# Reading a minibinder interface on a DUF302 protein

An isoleucine sits on a beta strand of the target, a greasy side chain in a site rich in glutamates. The target is a DUF302 domain-containing protein from the Terrabacteria group, and its partner is an 86-residue minibinder.

Target sequence: MSNYAMKTILSGDLIEVRTRAVEALKAQGFGILSEIDVQKTLKEKLGLEYEPYLILGACNPNLARQALDTDRDIGLLLPCNVVLRQLEGEVEVSILDPEAMFSLTEEATRRQLEPLAQEARVRLSRALQTLEEAP

Starting binder: SAKEVIEALKAEGADDIAAFLEANPGVDYHLARYEFLLETREERKSAREEIQKKYAGELSEAEISALYRRYVRREFRAYLERKAAQ

Predicted structure:
Amino acid sequence: MSNYAMKTILSGDLIEVRTRAVEALKAQGFGILSEIDVQKTLKEKLGLEYEPYLILGACNPNLARQALDTDRDIGLLLPCNVVLRQLEGEVEVSILDPEAMFSLTEEATRRQLEPLAQEARVRLSRALQTLEEAP
Amino acid sequence: SAKEVIEALKAEGADDIAAFLEANPGVDYHLARYEFLLETREERKSAREEIQKKYAGELSEAEISALYRRYVRREFRAYLERKAAQ
């Protein structure tokens, strides 16, 4: 079990859950800047059959700007990835824990980033909880 | 934070789970819920199929989904009680 992720499992297929996830993230100020369709890429490049698997790059621009102002190299750890993985009849949603994300930085930098990571974690947890309780 | 999770649960009418979390501050709600969902996938799949079979033609898909969500909430509450008893 990954200790750097906040995870849940939702009923539905990947397309349905993607739509809900995008809306829940947007409500918390996280827009989707990138999307990687891993299943499609593996099939096209390697001829492999893989489960539907999406990586969404979610970004809150104000929090990202503040992080970049603190450490220009932090872009290596951005955006906050959200992974959607198709299971049988369900979708696993995994959101990177922002506090774990910055554990790679030096202590002084990590201390400066901590309030930003806490705010991001709060917002992402709200998005996750909205997804868990949707009718 | 645990405080925000508890408040959101109360707002959604899950007061019993909220009360459990208040009484058990060491419990990580999201981790516990994920572990529960992972461990119970087959049981939940069977339960959803049984609900669908029992109410097909009587209830809408939305109503059947609501019954399933109620089942899941009940089972998660029981899971939390068992975990706390360890």

That isoleucine is I9. In the starting design, binder helix 3 lays Y34, L37 and L38 against it and reaches target E88 and E90 with basic side chains. Helices 1 and 4 meet the target's C-terminal end. All structures and outcomes here come from comparing computed predictions, not from measurements.

## Trial 1: L38->A

Against the target, the L38->A variant is predicted to perform far better than the starting design. The leucine on helix 3 rests against target I9, whereas alanine only grazes it. Elsewhere, binder R73 gains a hydrogen bond to the backbone of target P135, and binder E42 no longer sits near the like-charged target E88. A smaller side chain may let the helix settle more comfortably. A38 is carried forward.

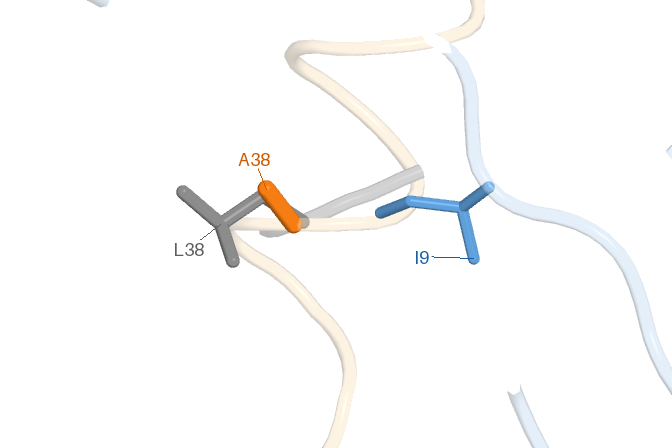
L38->A beside target I9, with the old side chain in gray, the new one in orange and the target in blue. The close-ups each come from a single predicted structure, whose polar contacts are dashed; the description keeps to bonds found in a majority of the models.

## Trial 2: R44->H

If R44->H is tested, it should come out far behind the best design so far. R44, on helix 3, forms a salt bridge with target E90, and with histidine the binder has no reliable placement. Histidine is shorter and mostly neutral, so it probably cannot sustain that pairing.

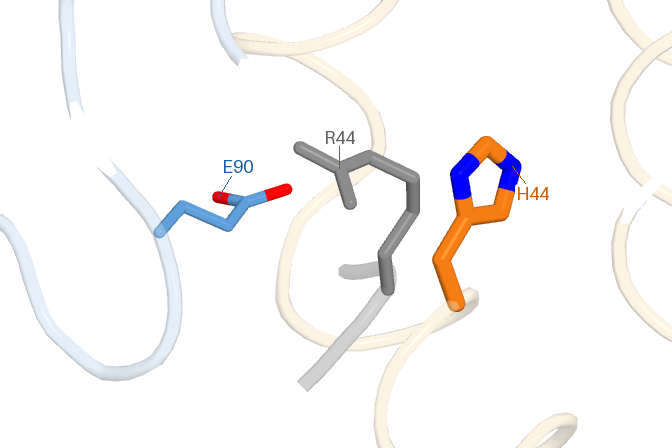
R44->H beside target E90.

## Trial 3: A8->T and E12->F

There is reason to expect that A8->T with E12->F makes binding much weaker. On helix 1, A8 has no consistent partner, while E12 touches target E133 and hydrogen-bonds to the backbone of A134. The variant's position is uncertain, and this trial cannot separate the two substitutions.

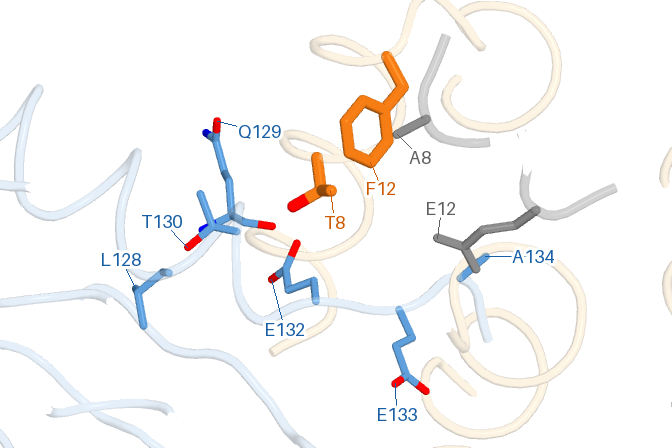
A8->T and E12->F overlaid on the earlier pose, near target Q129, E133 and A134.

## Trial 4: L37->I

The L37->I variant is predicted to perform far worse than the best design so far. L37, on helix 3, leans on target I9, and its replacement leaves no convincing complex. Isoleucine is just as greasy but branches closer to the backbone, which suggests that shape matters here.

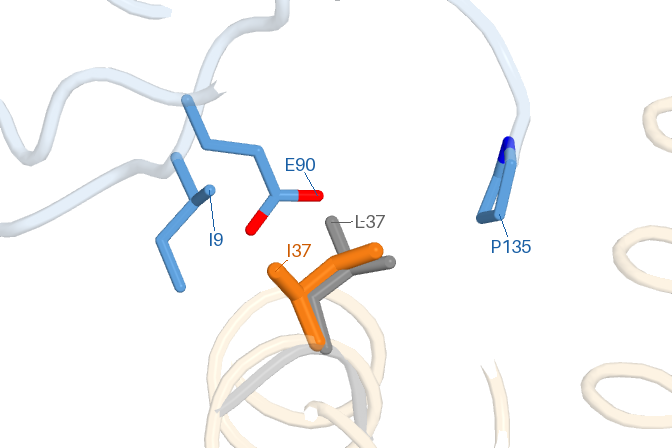
L37->I overlaid on the earlier pose, with target I9, E90 and P135.

## Trial 5: E12->F

Tested alone, E12->F would be expected to fall far behind the best design so far. Without the glutamate that meets target E133 and A134, the binder cannot be docked with confidence. Phenylalanine's side chain cannot make the hydrogen bond, a plausible reason for the drop in this background.

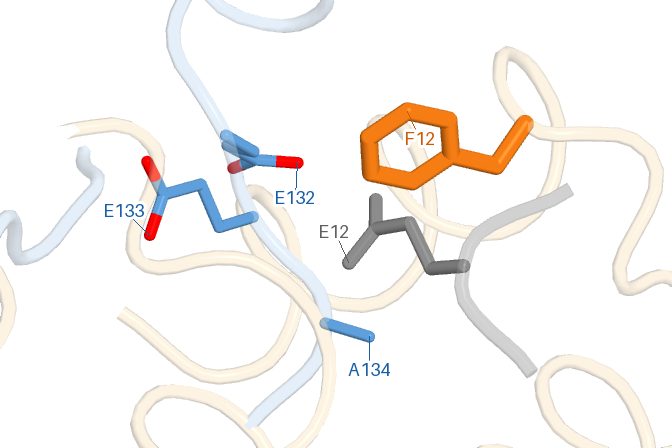
E12->F overlaid on the earlier pose, with target E132, E133 and A134.

## Trial 6: E4->D and E12->F

Pairing E4->D with E12->F is expected to make binding much weaker. E4, on helix 1, pairs with target R126 in the starting design but has no steady contact in the best design so far. Again no dependable pose emerges, so shortening this acid does not make up for E12->F.

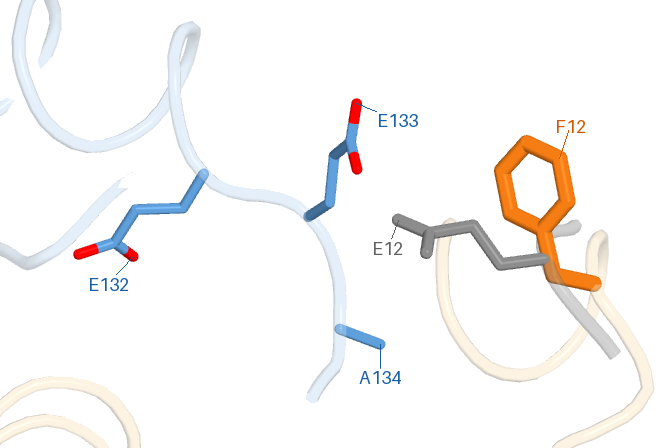
E12->F from the double variant, overlaid on the earlier pose near target E132, E133 and A134.

## Trial 7: L31->Q

Against the target, the L31->Q variant is predicted to outperform the best design so far. The leucine on helix 3 touches target M1, while glutamine holds no consistent contact. Binder F36 and L37 now meet target P135, and binder L9 leaves target A134. A polar residue may suit this spot beside the target's N-terminus, though the benefit could lie in the repacking. Q31 is kept alongside A38.

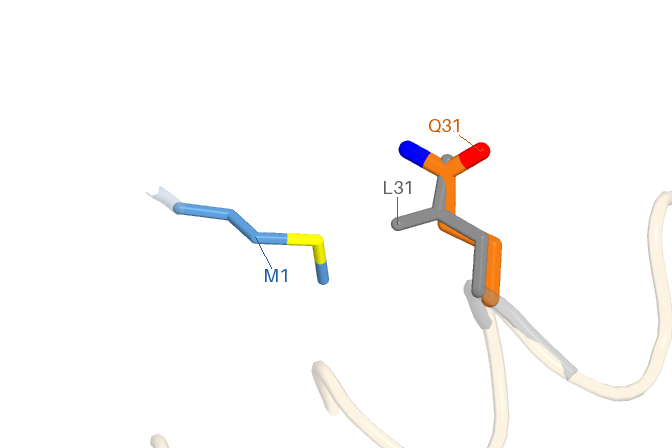
L31->Q beside target M1.

## Trial 8: E4->D and E12->F with Q31

If E4->D and E12->F are tested in this background, they should come out about level with the best design so far. The binder shifts: D4 reaches target V122, and position 12 trades its hydrogen bond to target A134 for packing against T130 and E133. Binder V5 and Y29 engage target Q129, and Y29 hydrogen-bonds to target E132. Binder H30 lets go of both, and binder R33 loses its hydrogen bond to target T8.

Only Q31 distinguishes this variant from trial 6, so it appears to make the pair tolerable. Neither new substitution is kept.

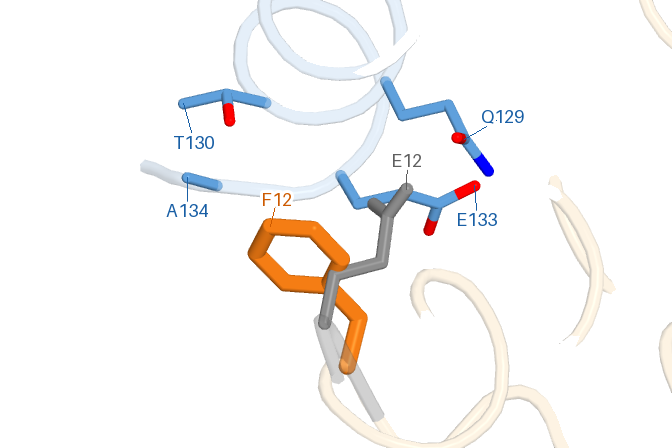
E12->F near target Q129, T130, E133 and A134, with the old binder overlaid on the new pose.

## Trial 9: L37->A and A38->K

There is reason to expect that L37->A with A38->K weakens binding greatly. Binder L37 contacts target I9 and P135, A38 just brushes I9, and the variant has no trustworthy placement. Alanine may leave a gap, or lysine may crowd I9 with a long, charged chain. Either could be responsible.

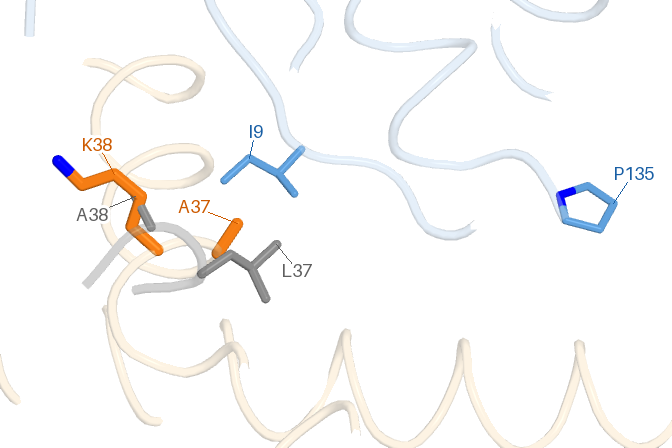
L37->A and A38->K beside target I9 and P135.

## Trial 10: A8->T and E12->F with Q31

The variant adding A8->T and E12->F is predicted to perform better than the best design so far. The pose shifts, and binder T8 meets target Q129 where alanine had no steady partner. F12 gives up the glutamate's hydrogen bond but spreads across target T130, E133 and A134. Binder E4 and V5 pick up target V122 and Q129, respectively, while H30 and R33 lose the same contacts as in trial 8.

Helix 1 seems to fit more snugly along the target helix, although neither substitution can take sole credit. The same pair fares badly with L31 in trial 3, so context matters. Both are carried forward.

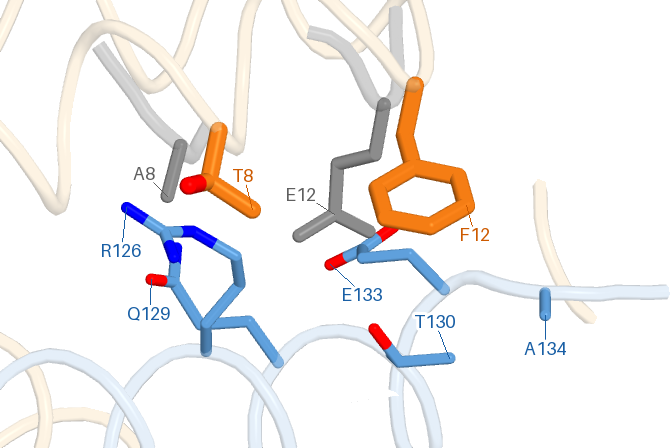
A8->T and E12->F near target Q129, T130, E133 and A134, with the old binder overlaid on the new pose.

## Trial 11: Y34->W

If Y34->W is tested, it should trail the best design so far. Both rings on helix 3 contact target M1, K7, T8, I9 and E92, but only tyrosine hydrogen-bonds to E92. Losing that hydroxyl probably costs more than binder L37 recovers through a new contact with target T8.

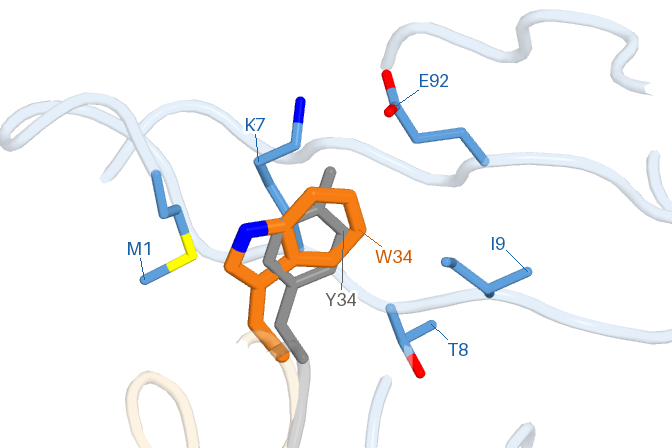
Y34->W among target M1, K7, T8, I9 and E92.

## Trial 12: H30->S and A38->F

H30->S together with A38->F is expected to make binding far weaker. On helix 3, H30 hydrogen-bonds to target S125 and rests against S125 and L128, while A38 skims I9. The variant's pose is unresolved. Serine may be too short or phenylalanine too bulky, the latter fitting the preference for alanine over leucine in trial 1.

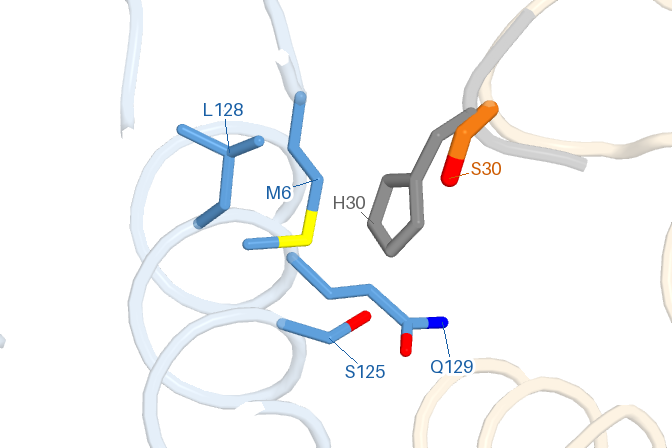
H30->S near target M6, S125, L128 and Q129.

## Trial 13: L9->S

Against the target, the L9->S variant is predicted to do worse than the best design so far. The leucine on helix 1 makes only glancing contact with target Q129 and E133, and serine adds a hydrogen bond to Q129. The contacts do not explain the decline, but serine's lower helix propensity might.

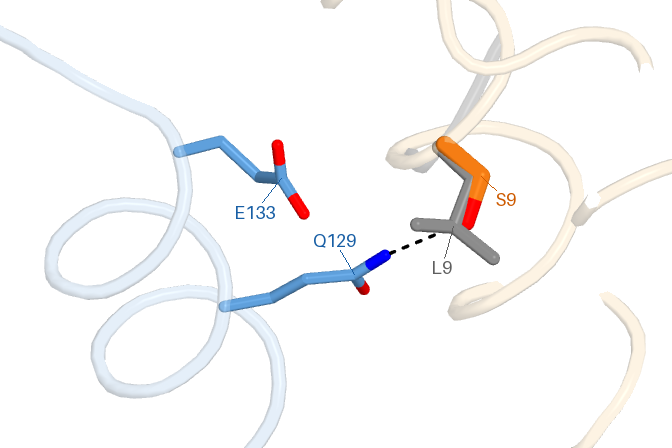
L9->S beside target Q129 and E133.

## Trial 14: V5->L

If V5->L is tested, it should land far behind the best design so far. V5, on helix 1, meets target Q129 through packing and a backbone hydrogen bond, and leucine keeps neither. The binder shifts, restoring earlier contacts of H30 and R33, but its E4, T8 and F12 lose target V122, Q129 and T130, respectively. The longer side chain may unseat helix 1.

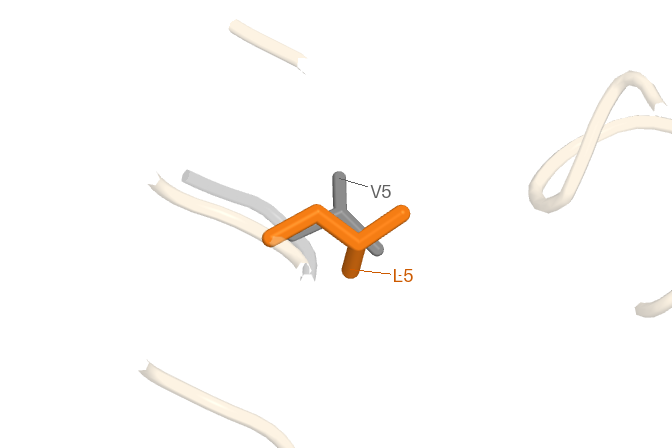
V5->L with the old binder overlaid on the new pose and no target residue close enough to draw.

## Trial 15: Y34->K

There is reason to expect that Y34->K makes binding much weaker. Tyrosine covers the target strand from K7 to I9 and hydrogen-bonds to E92, whereas lysine yields no credible arrangement. A possible charge pair with E92 seems a poor replacement for the ring.

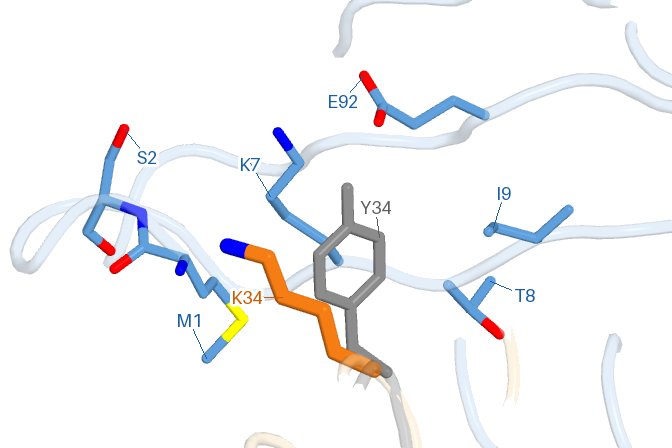
Y34->K overlaid on the earlier pose, near target M1, K7, T8, I9 and E92.

## Trial 16: R44->M and R73->I

The variant with R44->M and R73->I is predicted to perform far worse than the best design so far. Binder R44 forms a salt bridge with target E90, and R73, on helix 4, forms one with target E133. With both replaced, the binder cannot be placed reliably. Lost charge pairing is a likely cause, though each substitution's share is unknown.

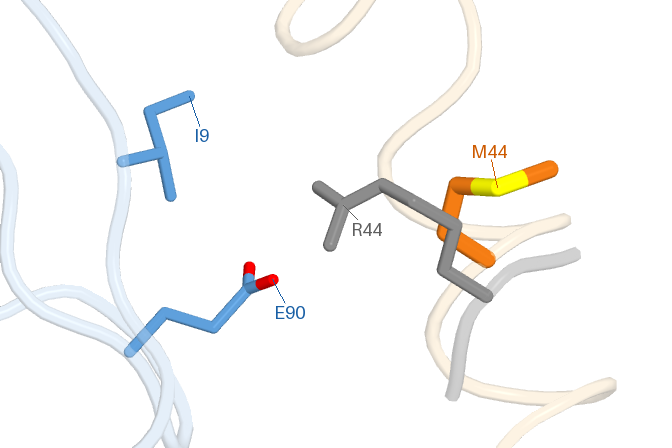
R44->M near target I9 and E90.

## What this target wants

The best design overall comes from trial 10. It carries A8->T, E12->F, L31->Q and L38->A, and is predicted to bind far better than the start, with a confidently modelled interface.

Final binder: SAKEVIETLKAFGADDIAAFLEANPGVDYHQARYEFLAETREERKSAREEIQKKYAGELSEAEISALYRRYVRREFRAYLERKAAQ

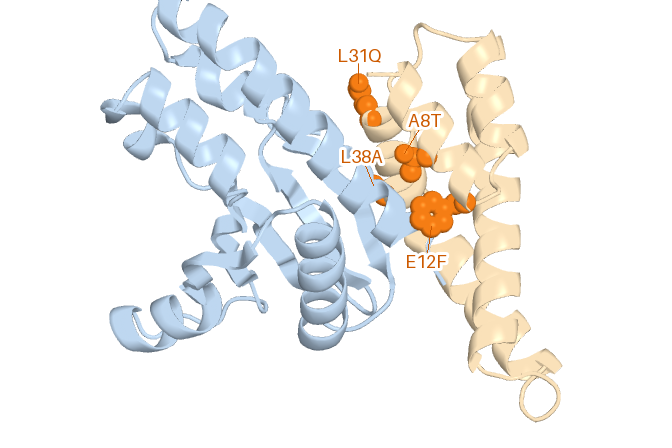
The final complex, with the target in pale blue, the binder in pale orange and the side chains that differ from the start as orange spheres.

On binder helix 3, the predictions favor a close fit around target I9: tyrosine at 34, which also hydrogen-bonds to target E92, leucine at 37 and a small alanine at 38. Long, basic side chains answer the target's acids, with binder R41 and R44 meeting E90, K45 meeting E88, and R73 on helix 4 meeting E133.

Along the target's C-terminal helix, they favor binder V5, T8 and F12, with leucine retained at 9. The T8 and F12 pair helps with glutamine at 31 and hurts with leucine there.

The predictions argue against extra bulk at binder positions 5 and 38, isoleucine at 37, serine at 9, tryptophan or lysine at 34, and giving up the arginine at 44.